# Side-chain substitutions in an antibody Fv against a bacterial DUF4160 protein

This site on a bacterial DUF4160 domain-containing protein poses a problem of mixed chemistry. Its strands expose aromatic rings among mostly acidic side chains, while a neighbouring helix presents arginine and lysine. A binder has to cover the nonpolar surface without stranding charges of either sign away from water or a partner.

Target sequence: MQKSGLCYEKFVTNEMPMPTVLLLLGWRLFFYANEGSEPIHIHCRKGDMECKFWLNTQSFDIEEAFSFNVTRAEKRVIRKIIFEHFEYIEKQWELFQGGRNEKTRR

Starting antibody Fv: VH: QVQLVQSGAEVKKPGASVKVSCKASGYIFTYSPIHWVRQAPGQGLEWVGWIIIGEDRTFYAQKFRGRVTMTRDTSISTAYMELSRLRSDDTAVYYCARSPGLSSNDEESEAPWGRGTLVTVSS VL: QAVLTQPPSVSGAPGQRVTISCTGSSSNGGDLSSVHWYQQLPGTAPKLLIYEDDERASGVPDRFSGSKSGTSASLAITGLQAEDEADYYCQSGDRSTRGAVFGGGTQLTVL

Folding the sequences together gives this model.
């Protein structure tokens, strides 16, 4: 069975505030629609665990924005997922922002 | 340097409301949540709630639901906690605190606390 | 709502090692999430000592250490000094509020 989180993602119409970026190891990584002024970030959810990380694309690094109900062990798992897929997340962010900018201009 | 500066002490009568402010500086205000924690005289720390600044999401301890409201004004980097229908056992020092979290930069997470705001409720 | 239980007081002589426990109740819904520890000196605001179970905050000496196993966490202080006399609080997540909860606090006395 092929495992490719990239193949299963879709952006639903203009009404999609939380598009899924990646599904892996029970974690859902997604963008959260906001005012559009925040730097690149990723929201992560697994069960009732939730966290958010800022991505520093210049230094290839991440910084925790918040977490609730996340154990240290699961933080290690999610951080590893983000680092392993860093370029993919970055590319998806650019697409997400590009779609929003086009919609705003129109 | 990261700082949280709180509004001054308040004296209130039972039944009134109080709104405490917490002005943040030294970091990007929307990047970290703010906790509100109180301490009655001679007692331990009691979590009141927190606000996820960027998403304007709030979560409150069960005993304060219906009486507490946490808000923020991102244009002046200030968080607020309002507690209504005050009673004498609400007399406490109220702290705001930046949430701690893992960081990959050279500095460990700084999670400073404000100095506290004494709210005294007496008839 | 979650409850974190700490001993009300602990004591030790200068140079000794003390530990402060922090134990979650069954209402926490299983293992503790990340645990933080705070020191509060008399008349001051709390100060972060340990975050994420075992990471020391900036400026905290290495004689302070944290650990966690399942539903329990521990703060250890070695080489006890008079300046360590303070109240200590643990904090962890609370599934019912999607927020936090503090332990009741532990008063450390240096003999």
């Amino acid at each position: 069975m092929q495992k490719s989180g990239l193949c299963y993602e879709k952006f639903v119409t203009n009404e999609m505030p939380m598009p899924t970026v990646l599904l892996l190891l029970g974690w859902r990584l997604f963008f959260y629609a906001n005012e559009g002024s925040e730097p690149i970030h990723i929201h992560c959810r697994k069960g009732d665990m939730e966290c958010k990380f800022w991505l520093n694309t210049q230094s290839f690094d991440i910084e925790e924005a918040f977490s609730f109900n996340v154990t240290r062990a699961e933080k290690r798992v999610i951080r590893k997922i983000i680092f392993e897929h860093f370029e993919y997340i970055e590319k998806q962010w650019e697409l997400f922002q590009g779609g929003r900018n086009e919609k705003t201009r129109r | 340097q990261v700082q949280l500066v709180q509004s001054g002490a308040e004296v209130k009568k039972p039944g009134a409301s109080v709104k405490v402010s917490c002005k943040a500086s030294g970091y990007i205000f929307t990047y970290s949540p703010i906790h509100w924690v109180r301490q009655a005289p001679g007692q331990g720390l009691e979590w009141v709630g927190w606000i996820i600044i960027g998403e304007d999401r709030t979560f409150y301890a069960q005993k304060f639901r219906g009486r507490v409201t946490m808000t923020r004004d991102t244009s002046i980097s200030t968080a607020y906690m309002e507690l209504s229908r005050l009673r004498s056992d609400d007399t406490a020092v109220y702290y705001c605190a930046r949430s701690p979290g893992l960081s990959s930069n050279d500095e460990e997470s700084e999670a400073p606390w404000g100095r506290g705001t004494l709210v005294t409720v007496s008839s | 709502q979650a409850v974190l239980t700490q001993p009300p007081s602990v004591s030790g002589a200068p140079g000794q090692r003390v530990t402060i426990s922090c134990t979650g109740s069954s209402s926490n819904g299983g293992d503790l999430s990340s645990v933080h520890w705070y020191q509060q000196l008399p008349g001051t605001a709390p100060k972060l000592l340990i975050y994420e179970d075992d990471e020391r905050a900036s400026g905290v000496p290495d004689r302070f250490s944290g650990s966690k196993s399942g539903t329990s966490a521990s703060l250890a202080i070695t080489g006890l000094q008079a300046e360590d006399e303070a109240d200590y609080y643990c904090q962890s997540g609370d599934r019912s509020t999607r927020g936090a909860v503090f332990g009741g606090g532990t008063q450390l006395t240096v003999l």

All structures and outcomes here are model predictions, and none is an experimental measurement. Binder residues carry the prefix H: for the heavy chain or L: for the light chain, and residues without a prefix belong to the target. Numbering is sequential along each chain and follows no antibody scheme. Each variant is compared with its parent, the best design up to that point.

1. What does L:Asp31→Glu do in CDR-L1? Result: It is expected to enhance affinity. The aspartate has no steady contact with the target, whereas the glutamate packs against Thr71. The charge is unchanged, so the extra methylene probably supplies the reach to this loop residue. This variant becomes the parent.

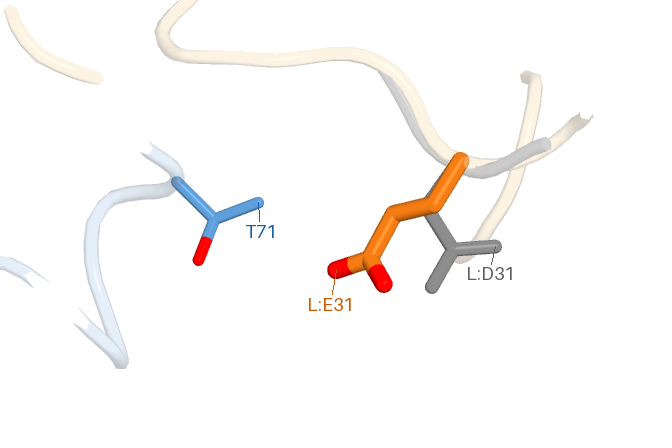
L:Asp31→Glu beside Thr71, with the old side chain in gray, the new one in orange and the target in blue. These views use one predicted model apiece and draw its polar contacts as dashes; some don't hold up in repeat predictions, and the text doesn't count them.

2. How does H:Asn105→Ser fare in CDR-H3? Result: The ranking is essentially unchanged. Both small polar side chains only graze Asp61, so there seems little to gain or lose in this parent, which is retained.

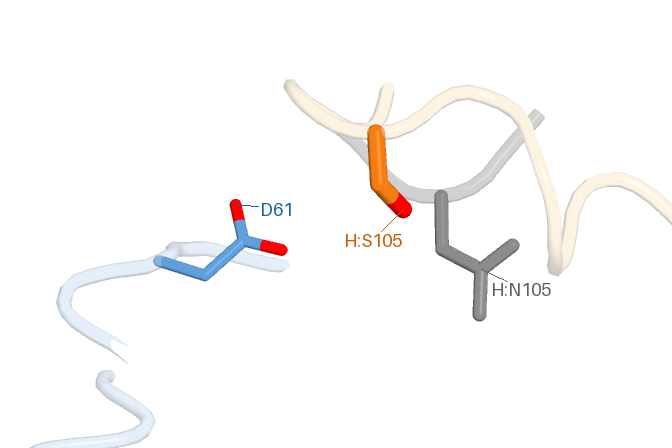
H:Asn105→Ser, shown with Asp61.

3. What follows from H:Leu102→Ile in CDR-H3? Result: The variant ranks worse and is set aside. Leucine packs against Arg79 and uses its backbone to hydrogen-bond with Glu64, including a bond between the two main chains. Isoleucine only brushes Glu63, Glu64 and Arg79, and L:Glu52 loses its packing on Arg72. Moving the branch next to the backbone may hinder close pairing with the target strand.

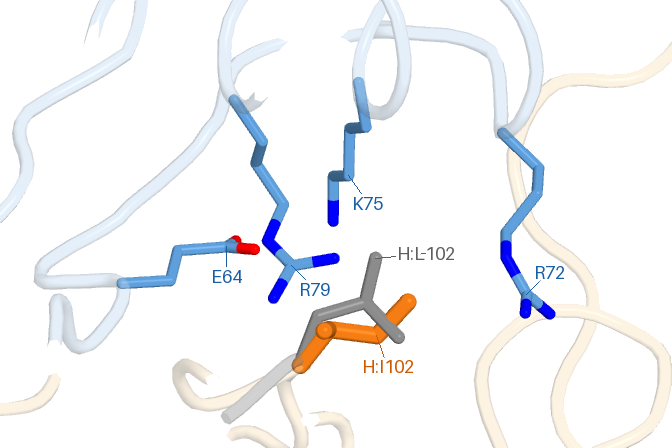
H:Leu102→Ile with Glu64, Arg72, Lys75 and Arg79.

4. What is the effect of H:Ser99→Tyr in CDR-H3? Result: It is expected to reduce affinity sharply, and the parent stays. The serine makes no consistent target contact, and the tyrosine variant cannot be placed on the target with confidence. A large ring may disturb the loop, but there are no reliable contacts to confirm this.

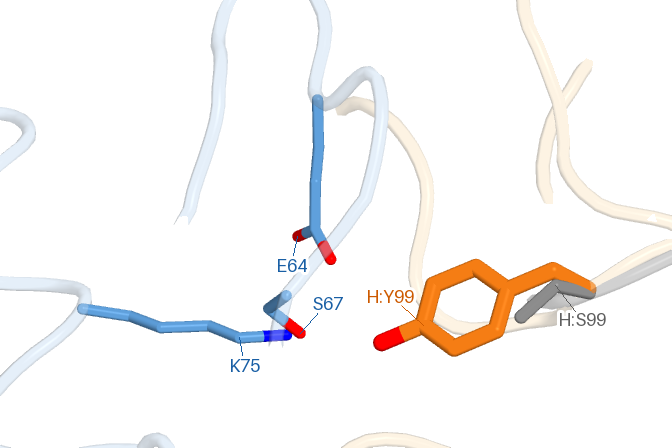
H:Ser99→Tyr laid onto the parent's pose, with Glu64, Ser67 and Lys75.

5. How do H:Ser32→Tyr in CDR-H1 and H:Gly54→Ser in CDR-H2 perform together? Result: The pair is expected to hurt and is not kept. In the parent, H:Ser32 lightly touches Ala65 and H:Gly54 lightly touches Glu38. The new tyrosine packs and hydrogen-bonds with Glu63, while the new serine hydrogen-bonds to Lys52 and rests against Trp54. Across the interface, L:Glu52 stops packing on Arg72. The added contacts do not explain the decline, and neither substitution can be blamed alone.

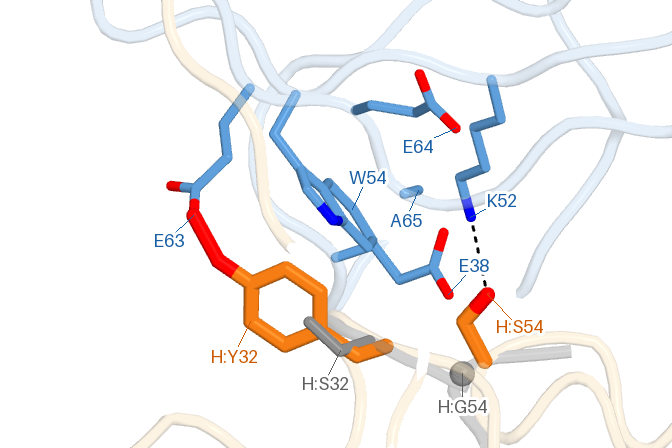
H:Ser32→Tyr and H:Gly54→Ser among Glu38, Lys52, Trp54, Glu63, Glu64 and Ala65.

6. What happens with H:Tyr31→Arg in CDR-H1? Result: This variant ranks better and becomes the parent. Tyrosine packs against Pro39 and Trp54 and makes a backbone hydrogen bond to Trp54. Arginine keeps both Trp54 interactions but gives up Pro39. These contacts alone do not account for the gain, though a positive charge plausibly suits the acidic strand nearby.

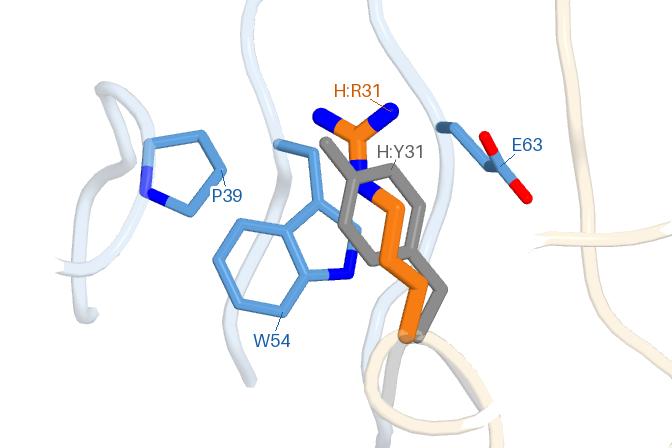
H:Tyr31→Arg with Pro39, Trp54 and Glu63.

7. How does H:Ser99→Tyr fare in this new parent? Result: It ranks far worse again and is dropped. Where serine has no steady contact, tyrosine packs against Phe66 and hydrogen-bonds to Glu64 and Ser67, including the Ser67 backbone. However, H:Leu102 loses its backbone bonds to Glu64, and H:Glu55 leaves Phe66 for Tyr32 and His43, close to the like charge of Glu38. The ring appears to win its own contacts by displacing more valuable ones.

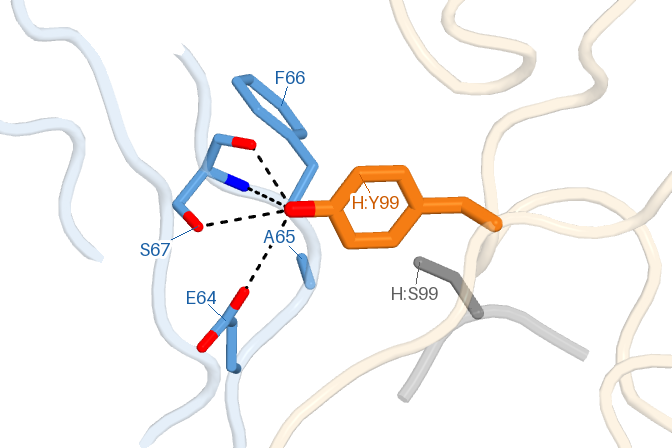
H:Ser99→Tyr with Glu64, Ala65, Phe66 and Ser67.

8. What comes of pairing H:Gly54→Ser in CDR-H2 with H:Glu108→Pro in CDR-H3? Result: The combination is expected to help, and both substitutions pass into the parent. Serine packs against Trp54, where glycine only skims Glu38. Neither H:Glu108 nor H:Pro108 has a steady target contact, but the hydrogen bond to Asp61 moves from H:Ser104 to the backbone of H:Asn105. Serine may fill a small gap and proline may restrain the loop, although their contributions cannot be separated.

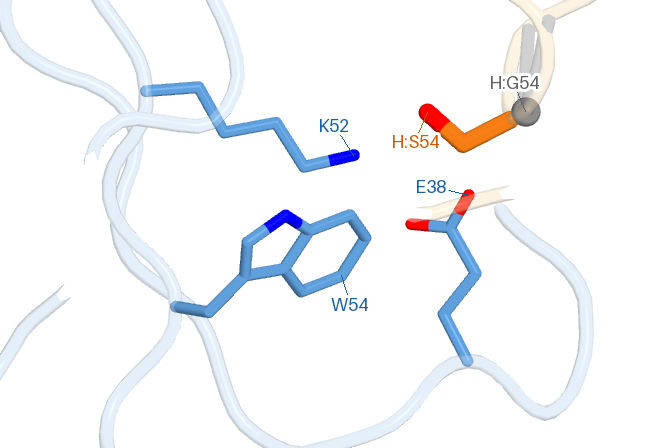
H:Gly54→Ser with Glu38, Lys52 and Trp54.

9. What do H:Asn105→Tyr in CDR-H3 and L:Glu31→Thr in CDR-L1 do together? Result: A large reduction in affinity is expected, so the parent stands. H:Asn105 now packs against Asp61, bonds to it through the backbone and also hydrogen-bonds to Arg79. Tyrosine makes only glancing contact with Ser59 and Asp61, and H:Ser104 resumes bonding to Asp61. On the light chain, threonine loses the Thr71 contact and L:Arg95 no longer packs on Asn69. Either substitution, or both, could be responsible.

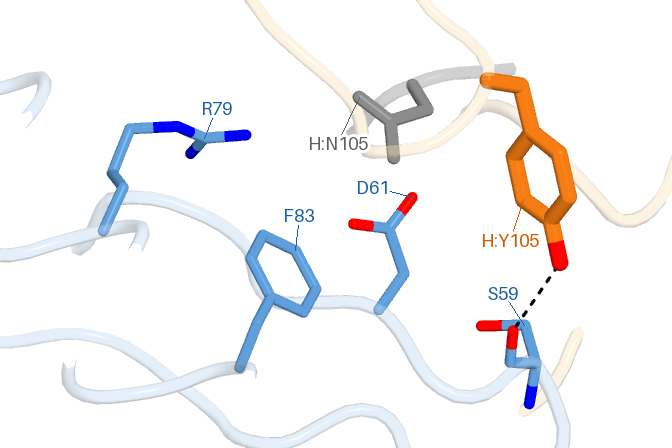
H:Asn105→Tyr with Ser59, Asp61, Arg79 and Phe83.

10. How does H:Arg31→Phe in CDR-H1 combine with H:Asn105→Asp in CDR-H3? Result: The variant ranks worse and is not carried forward. In this parent, H:Arg31 forms a salt bridge with Glu63. Phenylalanine keeps the Trp54 contacts and adds Pro39, but cannot make that bridge. Aspartate turns the hydrogen bond to Arg79 into a salt bridge, yet exchanges the bonding and packing at Asp61 for a close approach of like charges. Both changes plausibly suit the acidic strand less well, though neither is tested alone.

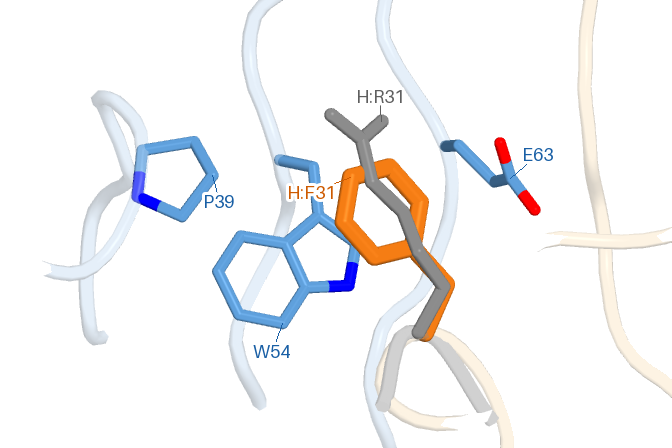
H:Arg31→Phe with Pro39, Trp54 and Glu63.

11. What does L:Ser34→Tyr do in CDR-L1? Result: It is expected to hurt badly, and serine stays. The main-chain hydrogen bond between serine and Val70 gives way to tyrosine packing on Asn69. L:Tyr51 gains hydrogen bonds to Glu64 and Lys75, and L:Arg95 gains packing on Asp48. Meanwhile H:Arg57 loses its packing on Phe68, L:Glu52 its packing on Arg72, and H:Asn105 its backbone bond to Asp61. Such widespread changes suggest that the ring fits only by rearranging the interface.

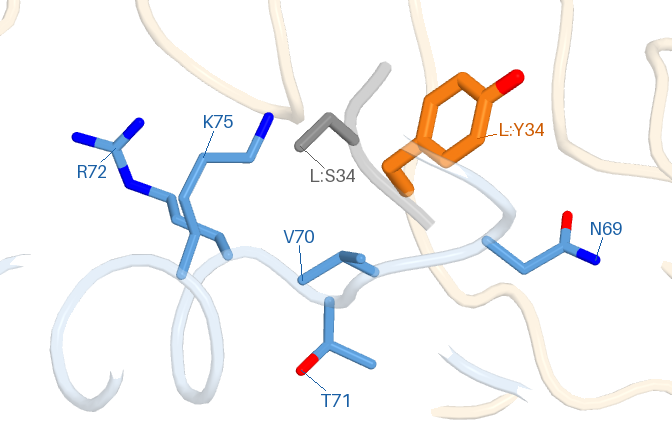
L:Ser34→Tyr with Asn69, Val70, Thr71, Arg72 and Lys75.

12. What is the outcome of H:Leu102→Ser in CDR-H3? Result: Affinity is expected to fall, and the parent is kept. Leucine here packs against Lys75 while its backbone bonds to Glu64. Serine scarcely reaches Glu64, Lys75 or Arg79, and the packing of L:Glu52 on Arg72 disappears. Serine has the same backbone groups, so leucine's side chain probably helps hold them in bonding position.

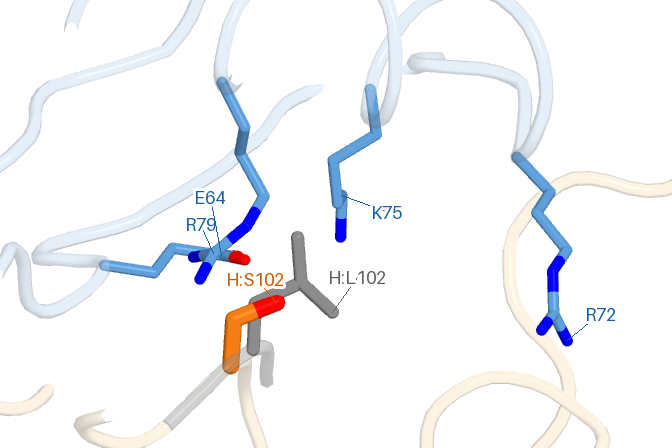
H:Leu102→Ser with Glu64, Arg72, Lys75 and Arg79.

13. How does H:Trp50→Leu fare in CDR-H2? Result: It ranks worse than the parent and is discarded. Tryptophan packs against Phe68, which leucine hardly touches. H:Arg57 also loses its packing on Phe68, and H:Glu55 its packing on Phe66. The broad indole ring seems to support a cluster of contacts that a smaller hydrophobic group cannot.

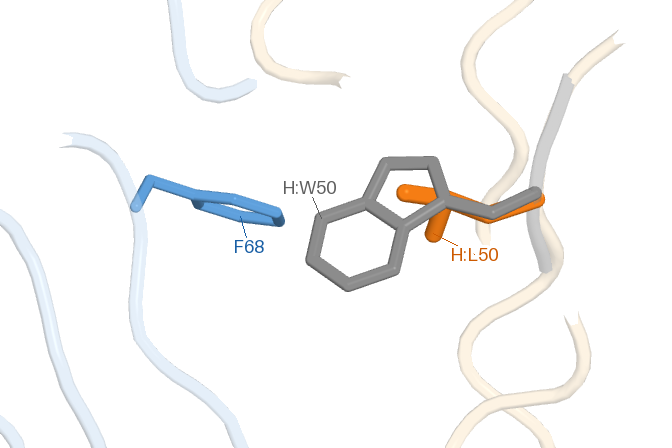
H:Trp50→Leu beside Phe68, with the parent laid onto the variant's pose.

14. What follows from H:Ile52→Val in CDR-H2? Result: The variant ranks far worse, so isoleucine remains. Both residues pack against Phe66 and Phe68. Elsewhere, H:Leu102 loses its packing on Lys75 and H:Ser104 gains a hydrogen bond to Asp61. Removing one carbon may loosen the fit over the two rings, but the contacts do not explain so large a drop.

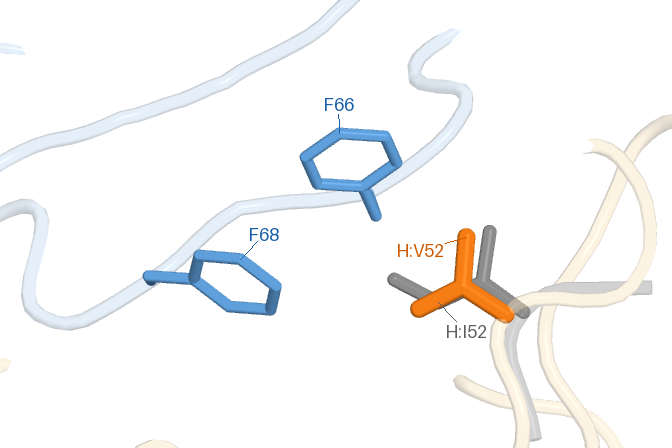
H:Ile52→Val with Phe66 and Phe68.

15. What is the effect of L:Asp94→Thr in CDR-L3? Result: It is expected to reduce affinity and is not adopted. Either residue makes only marginal contact with Asn69. The pose shifts, however, and both the main-chain bond from L:Ser34 to Val70 and the packing of L:Glu52 on Arg72 are lost. The aspartate may act indirectly by helping to position the light-chain loops.

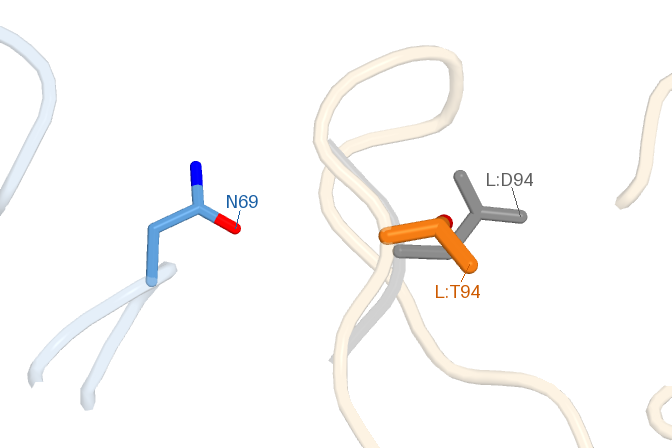
L:Asp94→Thr beside Asn69.

16. How do H:Leu102→His and H:Asn105→Asp perform together in CDR-H3? Result: They are expected to hurt greatly, and the parent is unchanged. Histidine lacks leucine's bonds to Glu64 and packing on Lys75, merely brushing Glu63, Glu64 and Arg79. Aspartate again forms a salt bridge with Arg79, but places its charge near Asp61, where asparagine makes a backbone bond. H:Ile52 also loses its packing on Phe68, and L:Glu52 on Arg72. Disturbing two attachment points in one loop may explain the size of the loss, though each one's share is unknown.

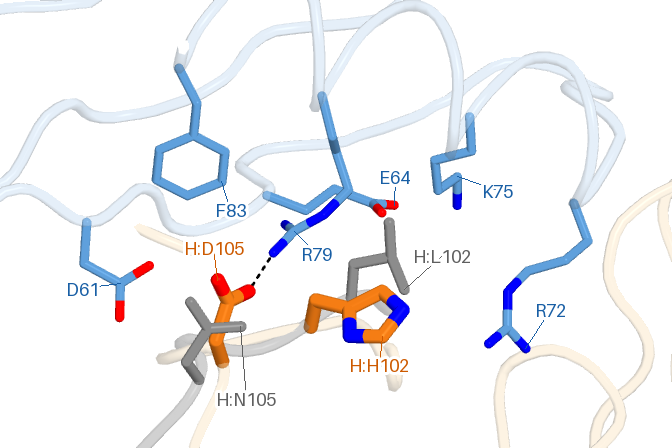
H:Leu102→His and H:Asn105→Asp with Asp61, Glu64, Arg72, Lys75, Arg79 and Phe83.

The best design overall is variant 8, which carries L:Asp31→Glu, H:Tyr31→Arg, H:Gly54→Ser and H:Glu108→Pro. It ranks far better than the starting design, and its interface is predicted with confidence.

Final sequence: VH: QVQLVQSGAEVKKPGASVKVSCKASGYIFTRSPIHWVRQAPGQGLEWVGWIIISEDRTFYAQKFRGRVTMTRDTSISTAYMELSRLRSDDTAVYYCARSPGLSSNDEPSEAPWGRGTLVTVSS VL: QAVLTQPPSVSGAPGQRVTISCTGSSSNGGELSSVHWYQQLPGTAPKLLIYEDDERASGVPDRFSGSKSGTSASLAITGLQAEDEADYYCQSGDRSTRGAVFGGGTQLTVL

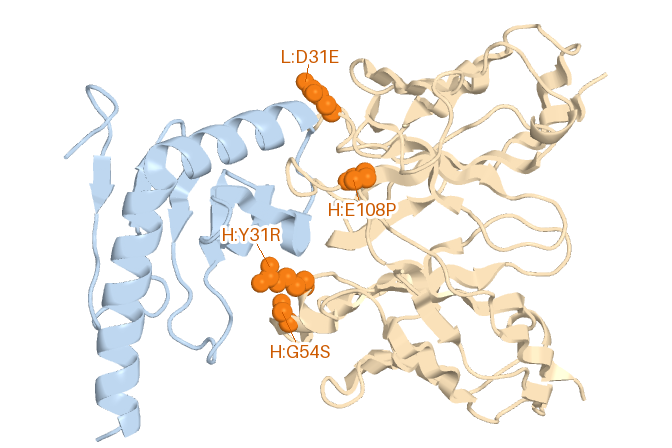
The final complex, with the target in pale blue, the binder in pale orange and the side chains that differ from the start as orange spheres.

The predictions favor a binder that covers Phe66 and Phe68 with large hydrophobic side chains: H:Trp50, H:Ile52 and the unvaried H:Phe59. Along the acidic strand, they favor H:Leu102, which pairs its backbone with Glu64, and a positive H:Arg31, which reaches both Trp54 and Glu63. A small, neutral polar residue such as H:Asn105 appears to suit the space between Asp61 and Arg79. On the light chain, they favor the reach of L:Glu31 to Thr71 and the compact L:Ser34 at the Val70 backbone. H:Ser54 and H:Pro108 are supported only as a pair.

Modelled salt bridges complete the interface, although no variant tests these positions directly. H:Arg57 and L:Arg98 meet Glu50, H:Arg98 meets Glu63, and L:Arg95 meets Asp48. Among the binder's acidic residues, H:Glu55 pairs with Lys52, L:Glu52 with Lys75, and L:Glu55 with Arg72.

The predictions disfavor trimming H:Trp50 or H:Ile52, replacing H:Leu102, putting tyrosine in place of H:Ser99 or L:Ser34, and exchanging L:Asp94 for threonine. Above all, they favor keeping the existing backbone hydrogen bonds and aromatic packing over adding contacts that displace them.